# Designing a minibinder against an E. coli GGDEF domain protein

A lone tryptophan sits among leucine and methionine side chains near the N-terminus of this target, a GGDEF domain-containing protein from Escherichia coli. The binder facing it has 70 residues and uses two helices joined by a loop. Nothing here is measured in a lab: structures and outcomes alike are computer predictions.

Target sequence: SAQIREILISESAWEEMTCLFAPSLTNTYNRRYFIDSLKNISKHHDFSVIMLDIDNFKSINDKWGHHMGDQVIVMVTRIIKKSIRKEDILGRLGGEEFGIIIKGNTQKLLLSIAERIRKNIEEQCSEKLLSHGPEKITVSIGCFTSKENNLSPSEMLVNADKALYQAKRTGKNKVIIHSK

Starting binder: MSEKEKIFDELAEEALKFFKEELEYIQKLKEKAENEEDEEKKNKIEDLIVEAQFRILFVRFFMKKLAEKL

Backbone model:
Amino acid sequence: SAQIREILISESAWEEMTCLFAPSLTNTYNRRYFIDSLKNISKHHDFSVIMLDIDNFKSINDKWGHHMGDQVIVMVTRIIKKSIRKEDILGRLGGEEFGIIIKGNTQKLLLSIAERIRKNIEEQCSEKLLSHGPEKITVSIGCFTSKENNLSPSEMLVNADKALYQAKRTGKNKVIIHSK
Amino acid sequence: MSEKEKIFDELAEEALKFFKEELEYIQKLKEKAENEEDEEKKNKIEDLIVEAQFRILFVRFFMKKLAEKL
């Protein structure tokens, strides 16, 4: 019985016994590959950048534990992958932060993709998790596009990040698009 | 051993049985997904894996909360 309690309570014993994490389910480009991809695509195509952050992710970990937070990352990753086009590139830039490279530079296309991502996460995560986890998962999204090909990949990222920051400051669970 | 601890241990035994069954189910799904060539069908199998993982984590969360009451 002490042995049973240890398995349930100890994070190391639990992780050792179960091995629940499946890296293939979260397989995305890392930060370095994402930045390299952004530099390469900027030489050959018009493009836009989306930056996305999971709202209140620290609170999810604090309340439900880091294993639940990891599963939220898995679910968000899978929903993003299903919401973007085959030619679009998804990267995980930090723990709960994602970047997406969109081929094309029209504001209408960018809004369509970003709102699809936001809506799908809100609906699908909340529906599935209400039965088994955190009640509400949402994301804030910042996007940047330019009709003029005079901005570097770094400048595009900075502008998308500014839009993301604005989304988070003005209520979260929203898309902000900046353009030039 | 207190009555509370005895009841908890009985519930914990059931939870561990559930975890073993779900982990076996997940392993079978992983093998099925690995052999699946249709991307759409593979994605559906992988969604089932994610759902099973959430069930396991949820049950463990409540067992840990019950343990805090001991």

Each mutant is built on the baseline, the best design so far, and compared with it.

## Helix 1 and the target's nonpolar face

Q: What is the expected binding outcome of L16M relative to the baseline?

A: Likely improved. In the binder's first helix, L16 rests against the target's I4, while M16 reaches I7 and M17 as well. The longer, flexible side chain seems to cover this nonpolar patch better. L16M enters the baseline.

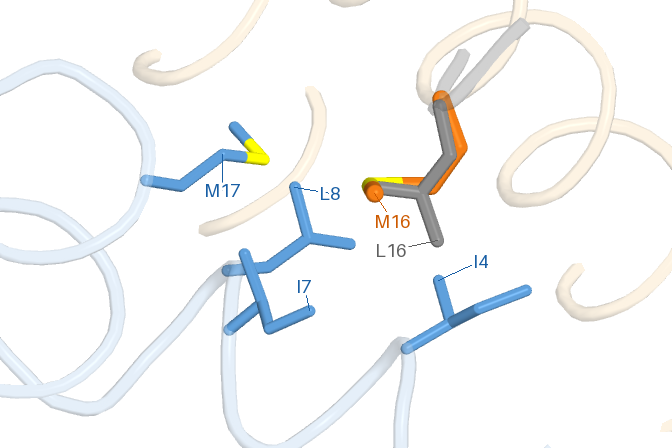
L16M near the target's I4, I7, L8 and M17, with the old side chain gray, the new one orange and target residues blue. These views use one predicted model apiece and draw its polar contacts as dashes; only those that persist from model to model count as bonds in the text.

Q: Is the mutant with L23V and D47A going to bind the target worse, or better?

A: Worse, by prediction. On helix 1, V23 keeps leucine's contact with the target's T18 and adds L25. On helix 2, A47 gives up aspartate's salt bridges to the target's R78 and K82. The binder shifts, and its Q53 loses a hydrogen bond to the target's Q71. The missing charge is a plausible cause, though the mutations are not tested separately. Neither is kept.

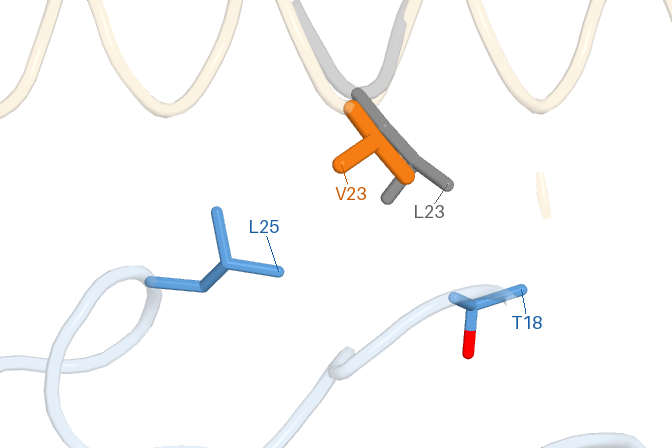
L23V near the target's T18 and L25, with the old binder laid onto the new pose.

Q: Is binding gained or reduced with L23F, K30N and F58D?

A: The prediction is a gain. The binder settles differently, with F23 lying against the target's M17 and F21 instead of T18. Further along helix 1, N30 hydrogen-bonds to the target's N27, where lysine had no lasting partner. On helix 2, position 58 trades aromatic packing on the target's W64 and H132 for a hydrogen bond to H67. No single mutation can take the credit, and all three carry forward.

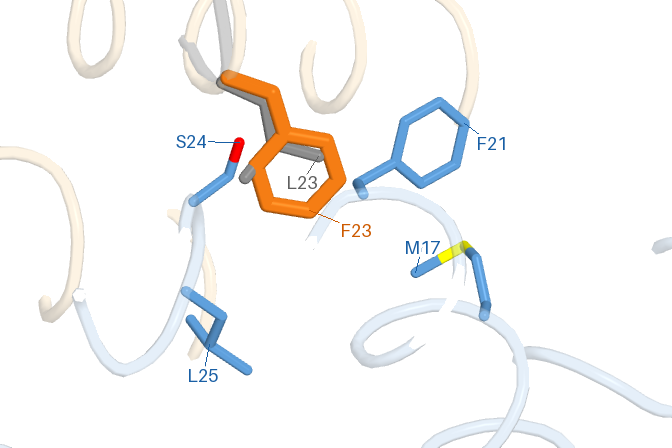
L23F among the target's M17, F21, S24 and L25, with the old binder laid onto the new pose.

## The target's arginines and lysines

Q: What happens to binding when the binder carries E46F?

A: It probably deteriorates. E46, on helix 2, both leans on the target's R78 and forms a salt bridge with it. Phenylalanine keeps only the packing, which in this setting apparently does not repay the lost charge pair. The baseline stands.

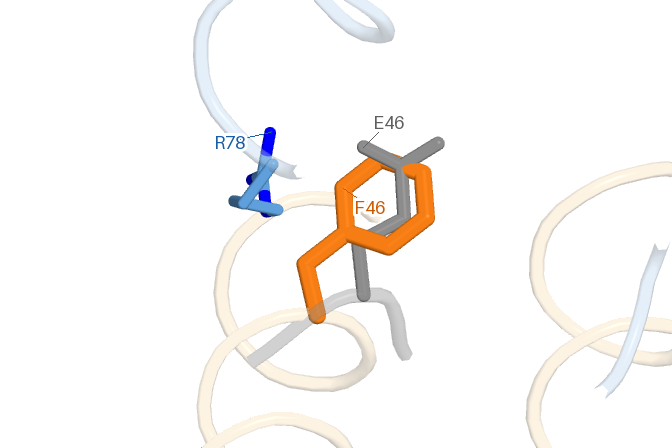
E46F beside the target's R78.

Q: Does the F8Y mutant gain or lose affinity for the target?

A: Neither; predicted affinity is about the same. Either ring, early in helix 1, lies against the target's R5, and the added hydroxyl finds no evident partner. The binder's K64 slips off the target's L8 at little apparent cost. The baseline keeps F8.

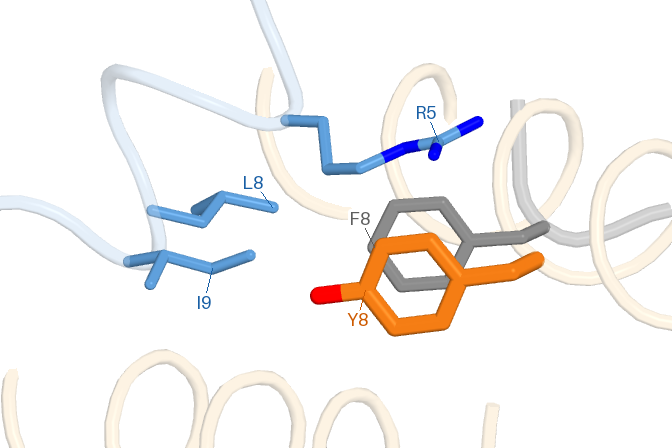
F8Y near the target's R5, L8 and I9.

Q: Would you expect F8Y, K42R and N43D together to help the binder engage the target?

A: Yes, they should help. Near the start of helix 2, N43 only grazes the target's R78 and K82, whereas D43 forms salt bridges with both and a backbone hydrogen bond to R78. The binder's E46 switches its salt bridge from R78 to the target's K81. Y8 stays on the target's R5, and R42, previously a disengaged lysine, comes near the like-charged K86 of the target. Since F8Y alone is neutral, the new acid is the likeliest explanation, though it is not isolated. All three join the baseline.

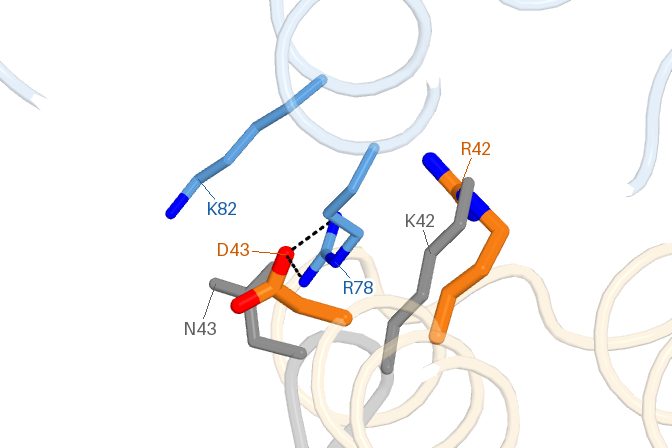
N43D and K42R, with the target's R78 and K82.

## Along both helices and the loop

Q: What binding outcome is expected from L57I with F61Y?

A: Likely comparable to the baseline. Both sit in the later part of helix 2. I57 keeps leucine's contacts with the target's D70 and Q71 while exchanging L25 for H67, and Y61 rests on H67 just as phenylalanine does. These conservative swaps seem to preserve the fit, and neither is adopted.

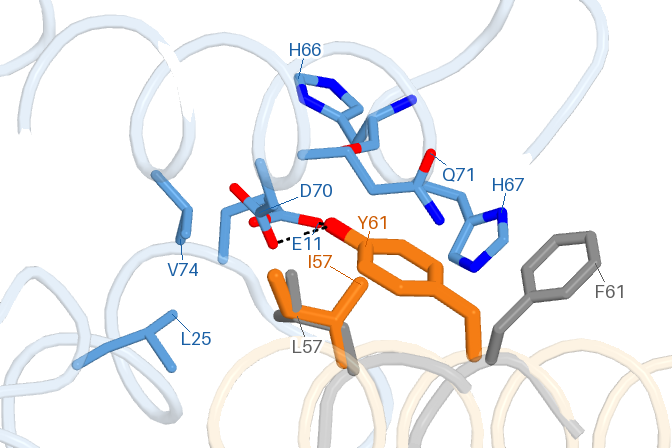
L57I and F61Y near the target's L25, H67, D70, Q71 and V74.

Q: Is the mutant with K20L and E37D going to bind worse, or better?

A: About equally, as modelled. L20 on helix 1 meets the target's F21, where lysine made no consistent contact. In the loop, D37 forms a salt bridge with the target's K86, which glutamate hardly reached. Both look useful, so the contacts do not explain the level result. The baseline is unchanged.

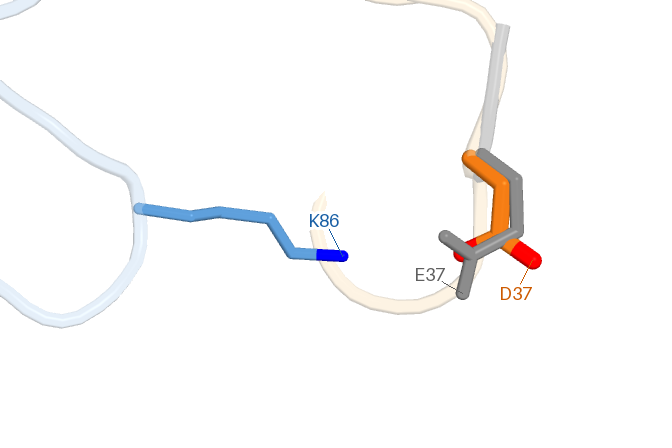
E37D beside the target's K86.

Q: Is binding gained or reduced with F19M, D43Y and F61L?

A: Reduced, according to the prediction. M19 on helix 1 still touches the target's L8 and W14, and L61 still touches its H67, though both positions lose a ring. Y43 packs against the target's K82 and hydrogen-bonds to its backbone, but gives up the salt bridges to R78 and K82. The cost could lie in the lost charge, the lost rings or both. The mutant is set aside.

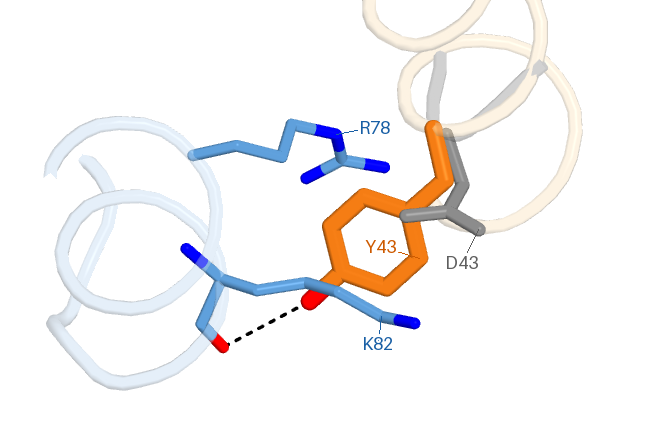
D43Y with the target's R78 and K82.

Q: What happens to binding when the present baseline, with D43 in place, carries E46F?

A: It probably deteriorates. The glutamate's salt bridge, now with the target's K81, gives way to ring contacts with N27, R78 and K81. Elsewhere the binder's I56 leaves the target's L25. Broader packing again seems insufficient in these surroundings, so E46 stays.

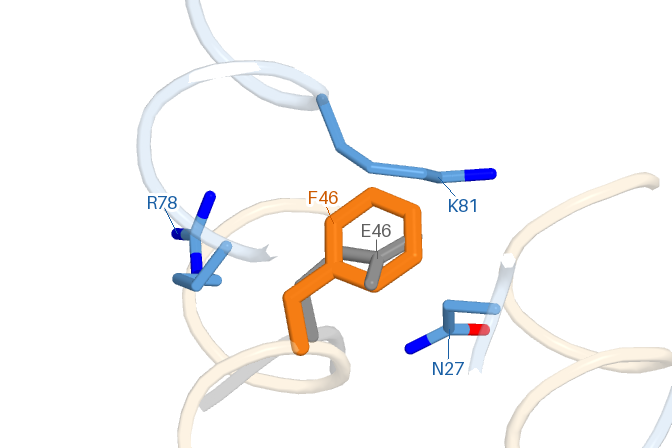
E46F among the target's N27, R78 and K81.

Q: Does the mutant with F23T, D58Y and M63K gain or lose affinity?

A: It is predicted to lose a great deal. No reliable bound arrangement emerges, so only the old contacts can guide us. The binder's F23 covers the target's M17, F21 and L25, its D58 hydrogen-bonds to H67, and its M63, late in helix 2, rests on L8. Shrinking the ring, replacing the acid with a bulky group or putting charge against leucine could each do harm. None is kept.

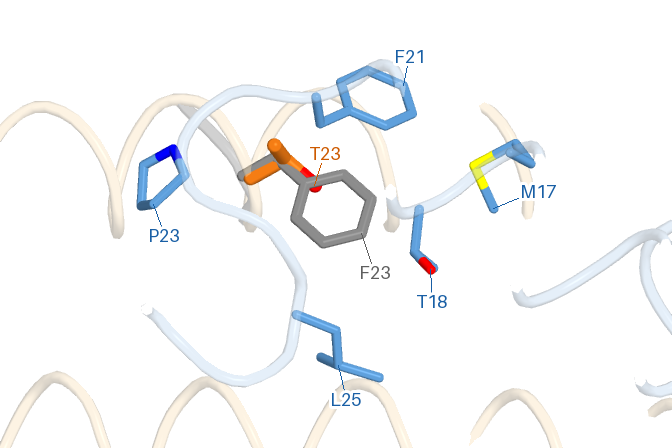
F23T near the target's M17, T18, F21, P23 and L25, with the mutant laid onto the earlier design's pose.

## Helix 2 beside the basic patch, and helix 1 alongside

Q: Would you expect E46F with V50A to help the binder engage the target?

A: Yes, it should help. F46 gives up the salt bridge to the target's K81 and lies against K81 and K82, whose long carbon chains can support a ring. One helical turn away, A50 keeps valine's contact with the target's R78 but releases V74. The binder's D47 regains its salt bridge to K82, although its N30 loses the hydrogen bond to the target's N27.

E46F alone is unfavorable on this same baseline, so V50A makes the difference, perhaps by letting the helix settle into a position that suits the ring. V50A is not tested alone. Both carry forward.

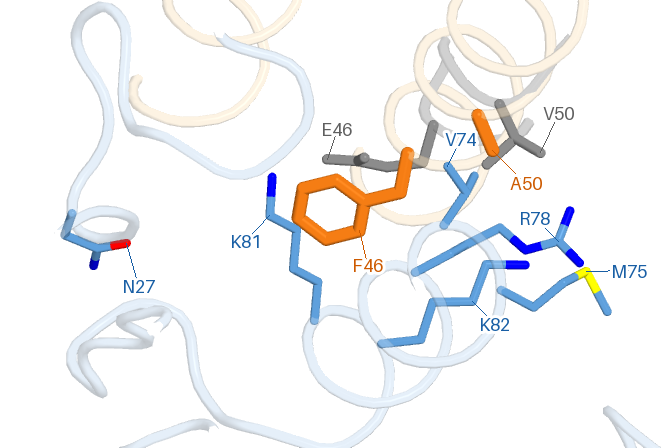
E46F and V50A near the target's N27, V74, M75, R78, K81 and K82.

Q: What is the expected binding outcome of E37D, D43S and F54L?

A: Likely improved. The loop's E37 by now has a salt bridge to the target's K86, and D37 preserves it. D43 is only packing against the target's K82 at this stage, which serine also does. Midway along helix 2, L54 keeps the target's Q71 and V74 but leaves M75, and the binder's D58 gains a hydrogen bond to Q71. Smaller side chains may allow a closer fit, though their separate effects are unknown. All three enter the baseline.

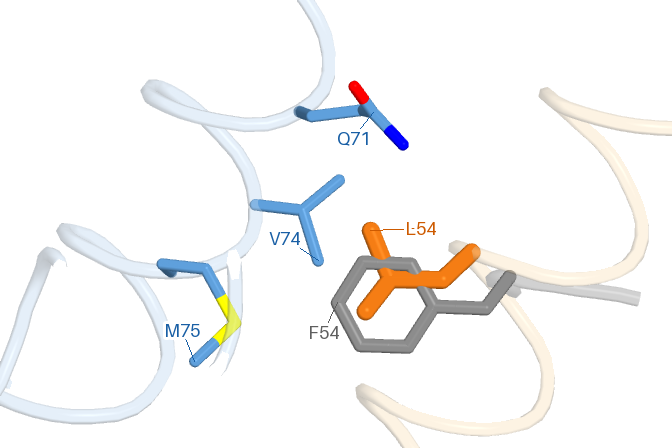
F54L against the target's Q71, V74 and M75.

Q: Is the mutant with E5F, Y8L and F46K going to bind worse, or better?

A: Far worse, by prediction, with no dependable model of the complex. In the baseline, the binder's E5 and Y8 hold the target's R5 through a salt bridge and ring packing, and the mutations remove both acid and ring. F46K also puts a positive charge where the target presents K81 and K82, which could repel it. The baseline stands.

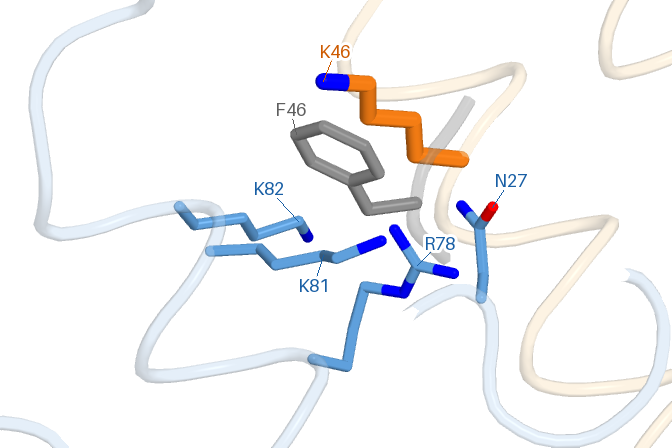
F46K near the target's N27, R78, K81 and K82.

Q: Is binding gained or reduced with E5Q, I26T and R42V?

A: Sharply reduced, as computed. Q5 cannot keep glutamate's salt bridge to the target's R5. V42 scarcely reaches the target's K86, against which arginine packs, and the binder's D37 loses its salt bridge there too. T26 on helix 1 makes more contact with the target's L25 than isoleucine does. Loosening at both R5 and K86 may explain the drop. None of these mutations is retained.

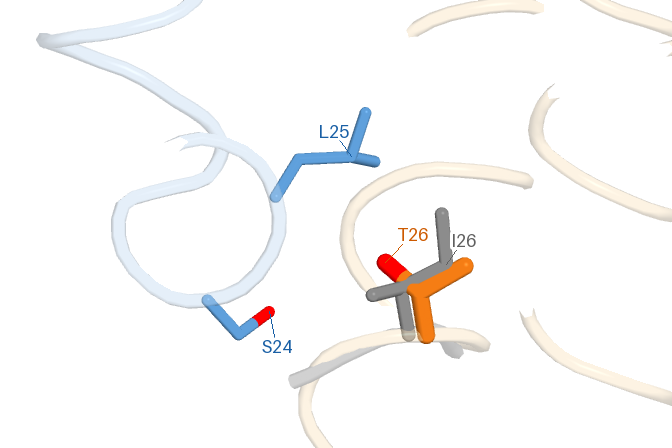
I26T beside the target's S24 and L25.

Q: What happens to binding when the binder carries D47E?

A: It probably deteriorates a great deal. D47 forms salt bridges with the target's R78 and K82, while E47 keeps the one to K82 and merely lies against R78. The charge is the same, so the extra methylene presumably puts the carboxylate out of position for serving both partners. D47 stays.

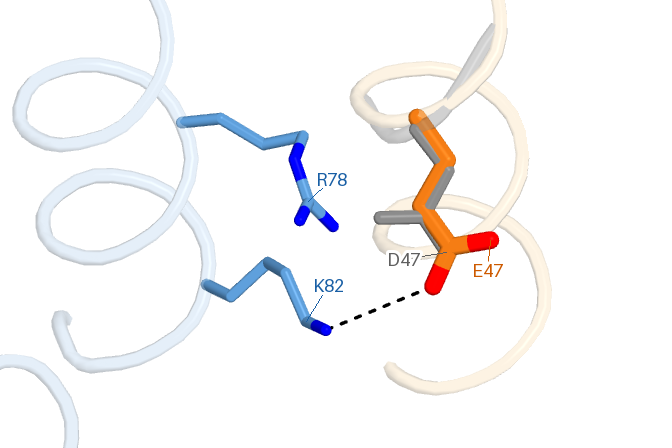
D47E with the target's R78 and K82.

Q: Does the Q27Y mutant gain or lose affinity?

A: Neither; affinity is predicted to hold about level. On the binder's helix 1, Q27 just brushes the target's F21, whereas Y27 rests on S24. A ring against a small polar residue probably buries little nonpolar surface. The baseline keeps Q27.

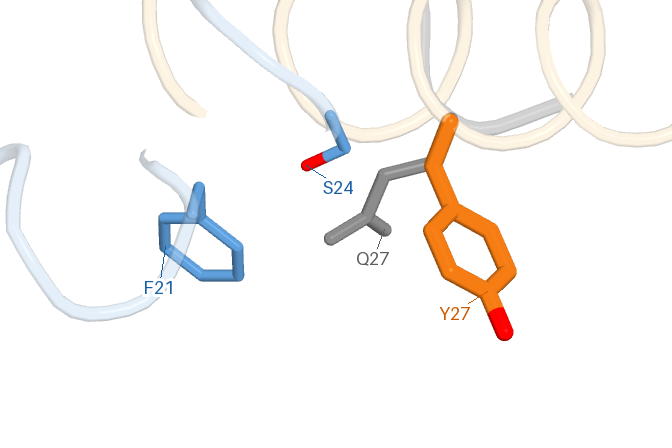
Q27Y near the target's F21 and S24.

Q: Would you expect F19Y, I26T and F46N to help the binder engage the target?

A: No, they should hinder it severely, and no trustworthy bound structure is obtained. F19Y adds a hydroxyl to a ring that sits against the target's L8 and W14, and F46N removes the ring from its K81 and K82. I26 hardly meets the target's L25, but threonine could weaken the binder's own helix. I26T appears in both this and an earlier large predicted loss, though never alone. The mutant is not kept.

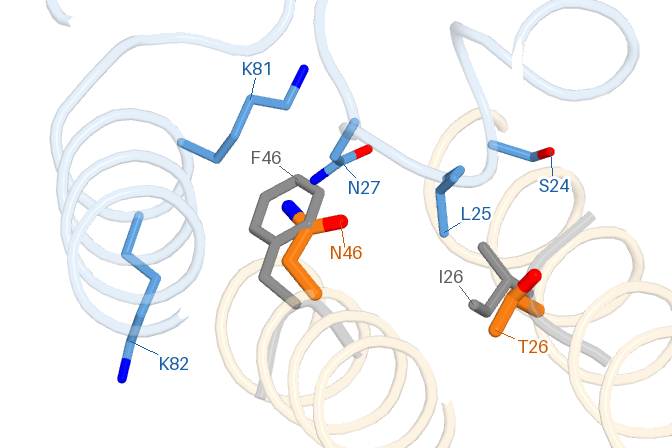
F46N and I26T near the target's S24, L25, N27, K81 and K82, with the mutant laid onto the earlier design's pose.

## What this target asks of a binder

The best design carries F8Y, L16M, L23F, K30N, E37D, K42R, N43S, E46F, V50A, F54L and F58D. It is predicted to bind far better than the starting design, with a confidently modelled interface.

Final binder: MSEKEKIYDELAEEAMKFFKEEFEYIQKLNEKAENEDDEEKRSKIFDLIAEAQLRILDVRFFMKKLAEKL

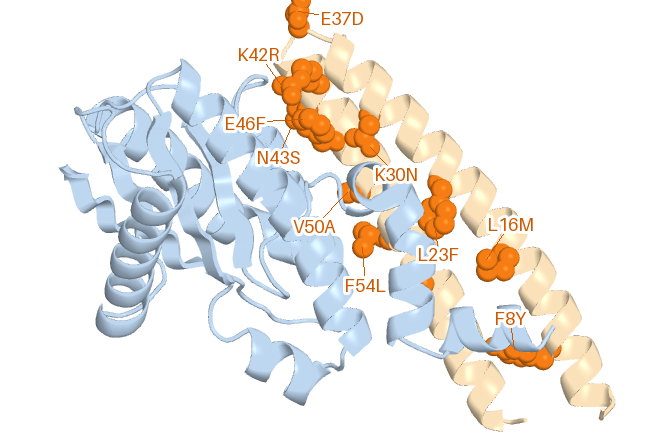
The whole final complex, with the target pale blue, the binder pale orange and side chains that differ from the start as orange spheres.

On the target's nonpolar face, the predictions favor methionine at binder position 16 for the target's I4 and M17, and phenylalanines at 19 and 23 for its L8, W14, M17, F21 and L25. The binder's R60, never varied, borders this face with a salt bridge to the target's E11 and hydrogen bonds to its backbone.

At the target's basic residues, they favor well-placed acids with packing alongside. Binder position 47 has the clearest preference, aspartate to span the target's R78 and K82. The binder's E5, D9 and a ring at 8 meet the target's R5, while its D37 and R42 meet K86. Position 43 need not stay acidic, and phenylalanine at 46 is favored only in the company of alanine at 50. The binder's L54 and D58 complete the fit around the target's H67, Q71 and V74.

The predictions argue most directly against lengthening D47 or introducing F46 while V50 remains. Combined mutants also caution against neutralizing E5, putting lysine at 46 or 63, and making 19, 23 or 26 polar. An added contact is no promise of stronger predicted binding, and a side chain's value can depend on its neighbors.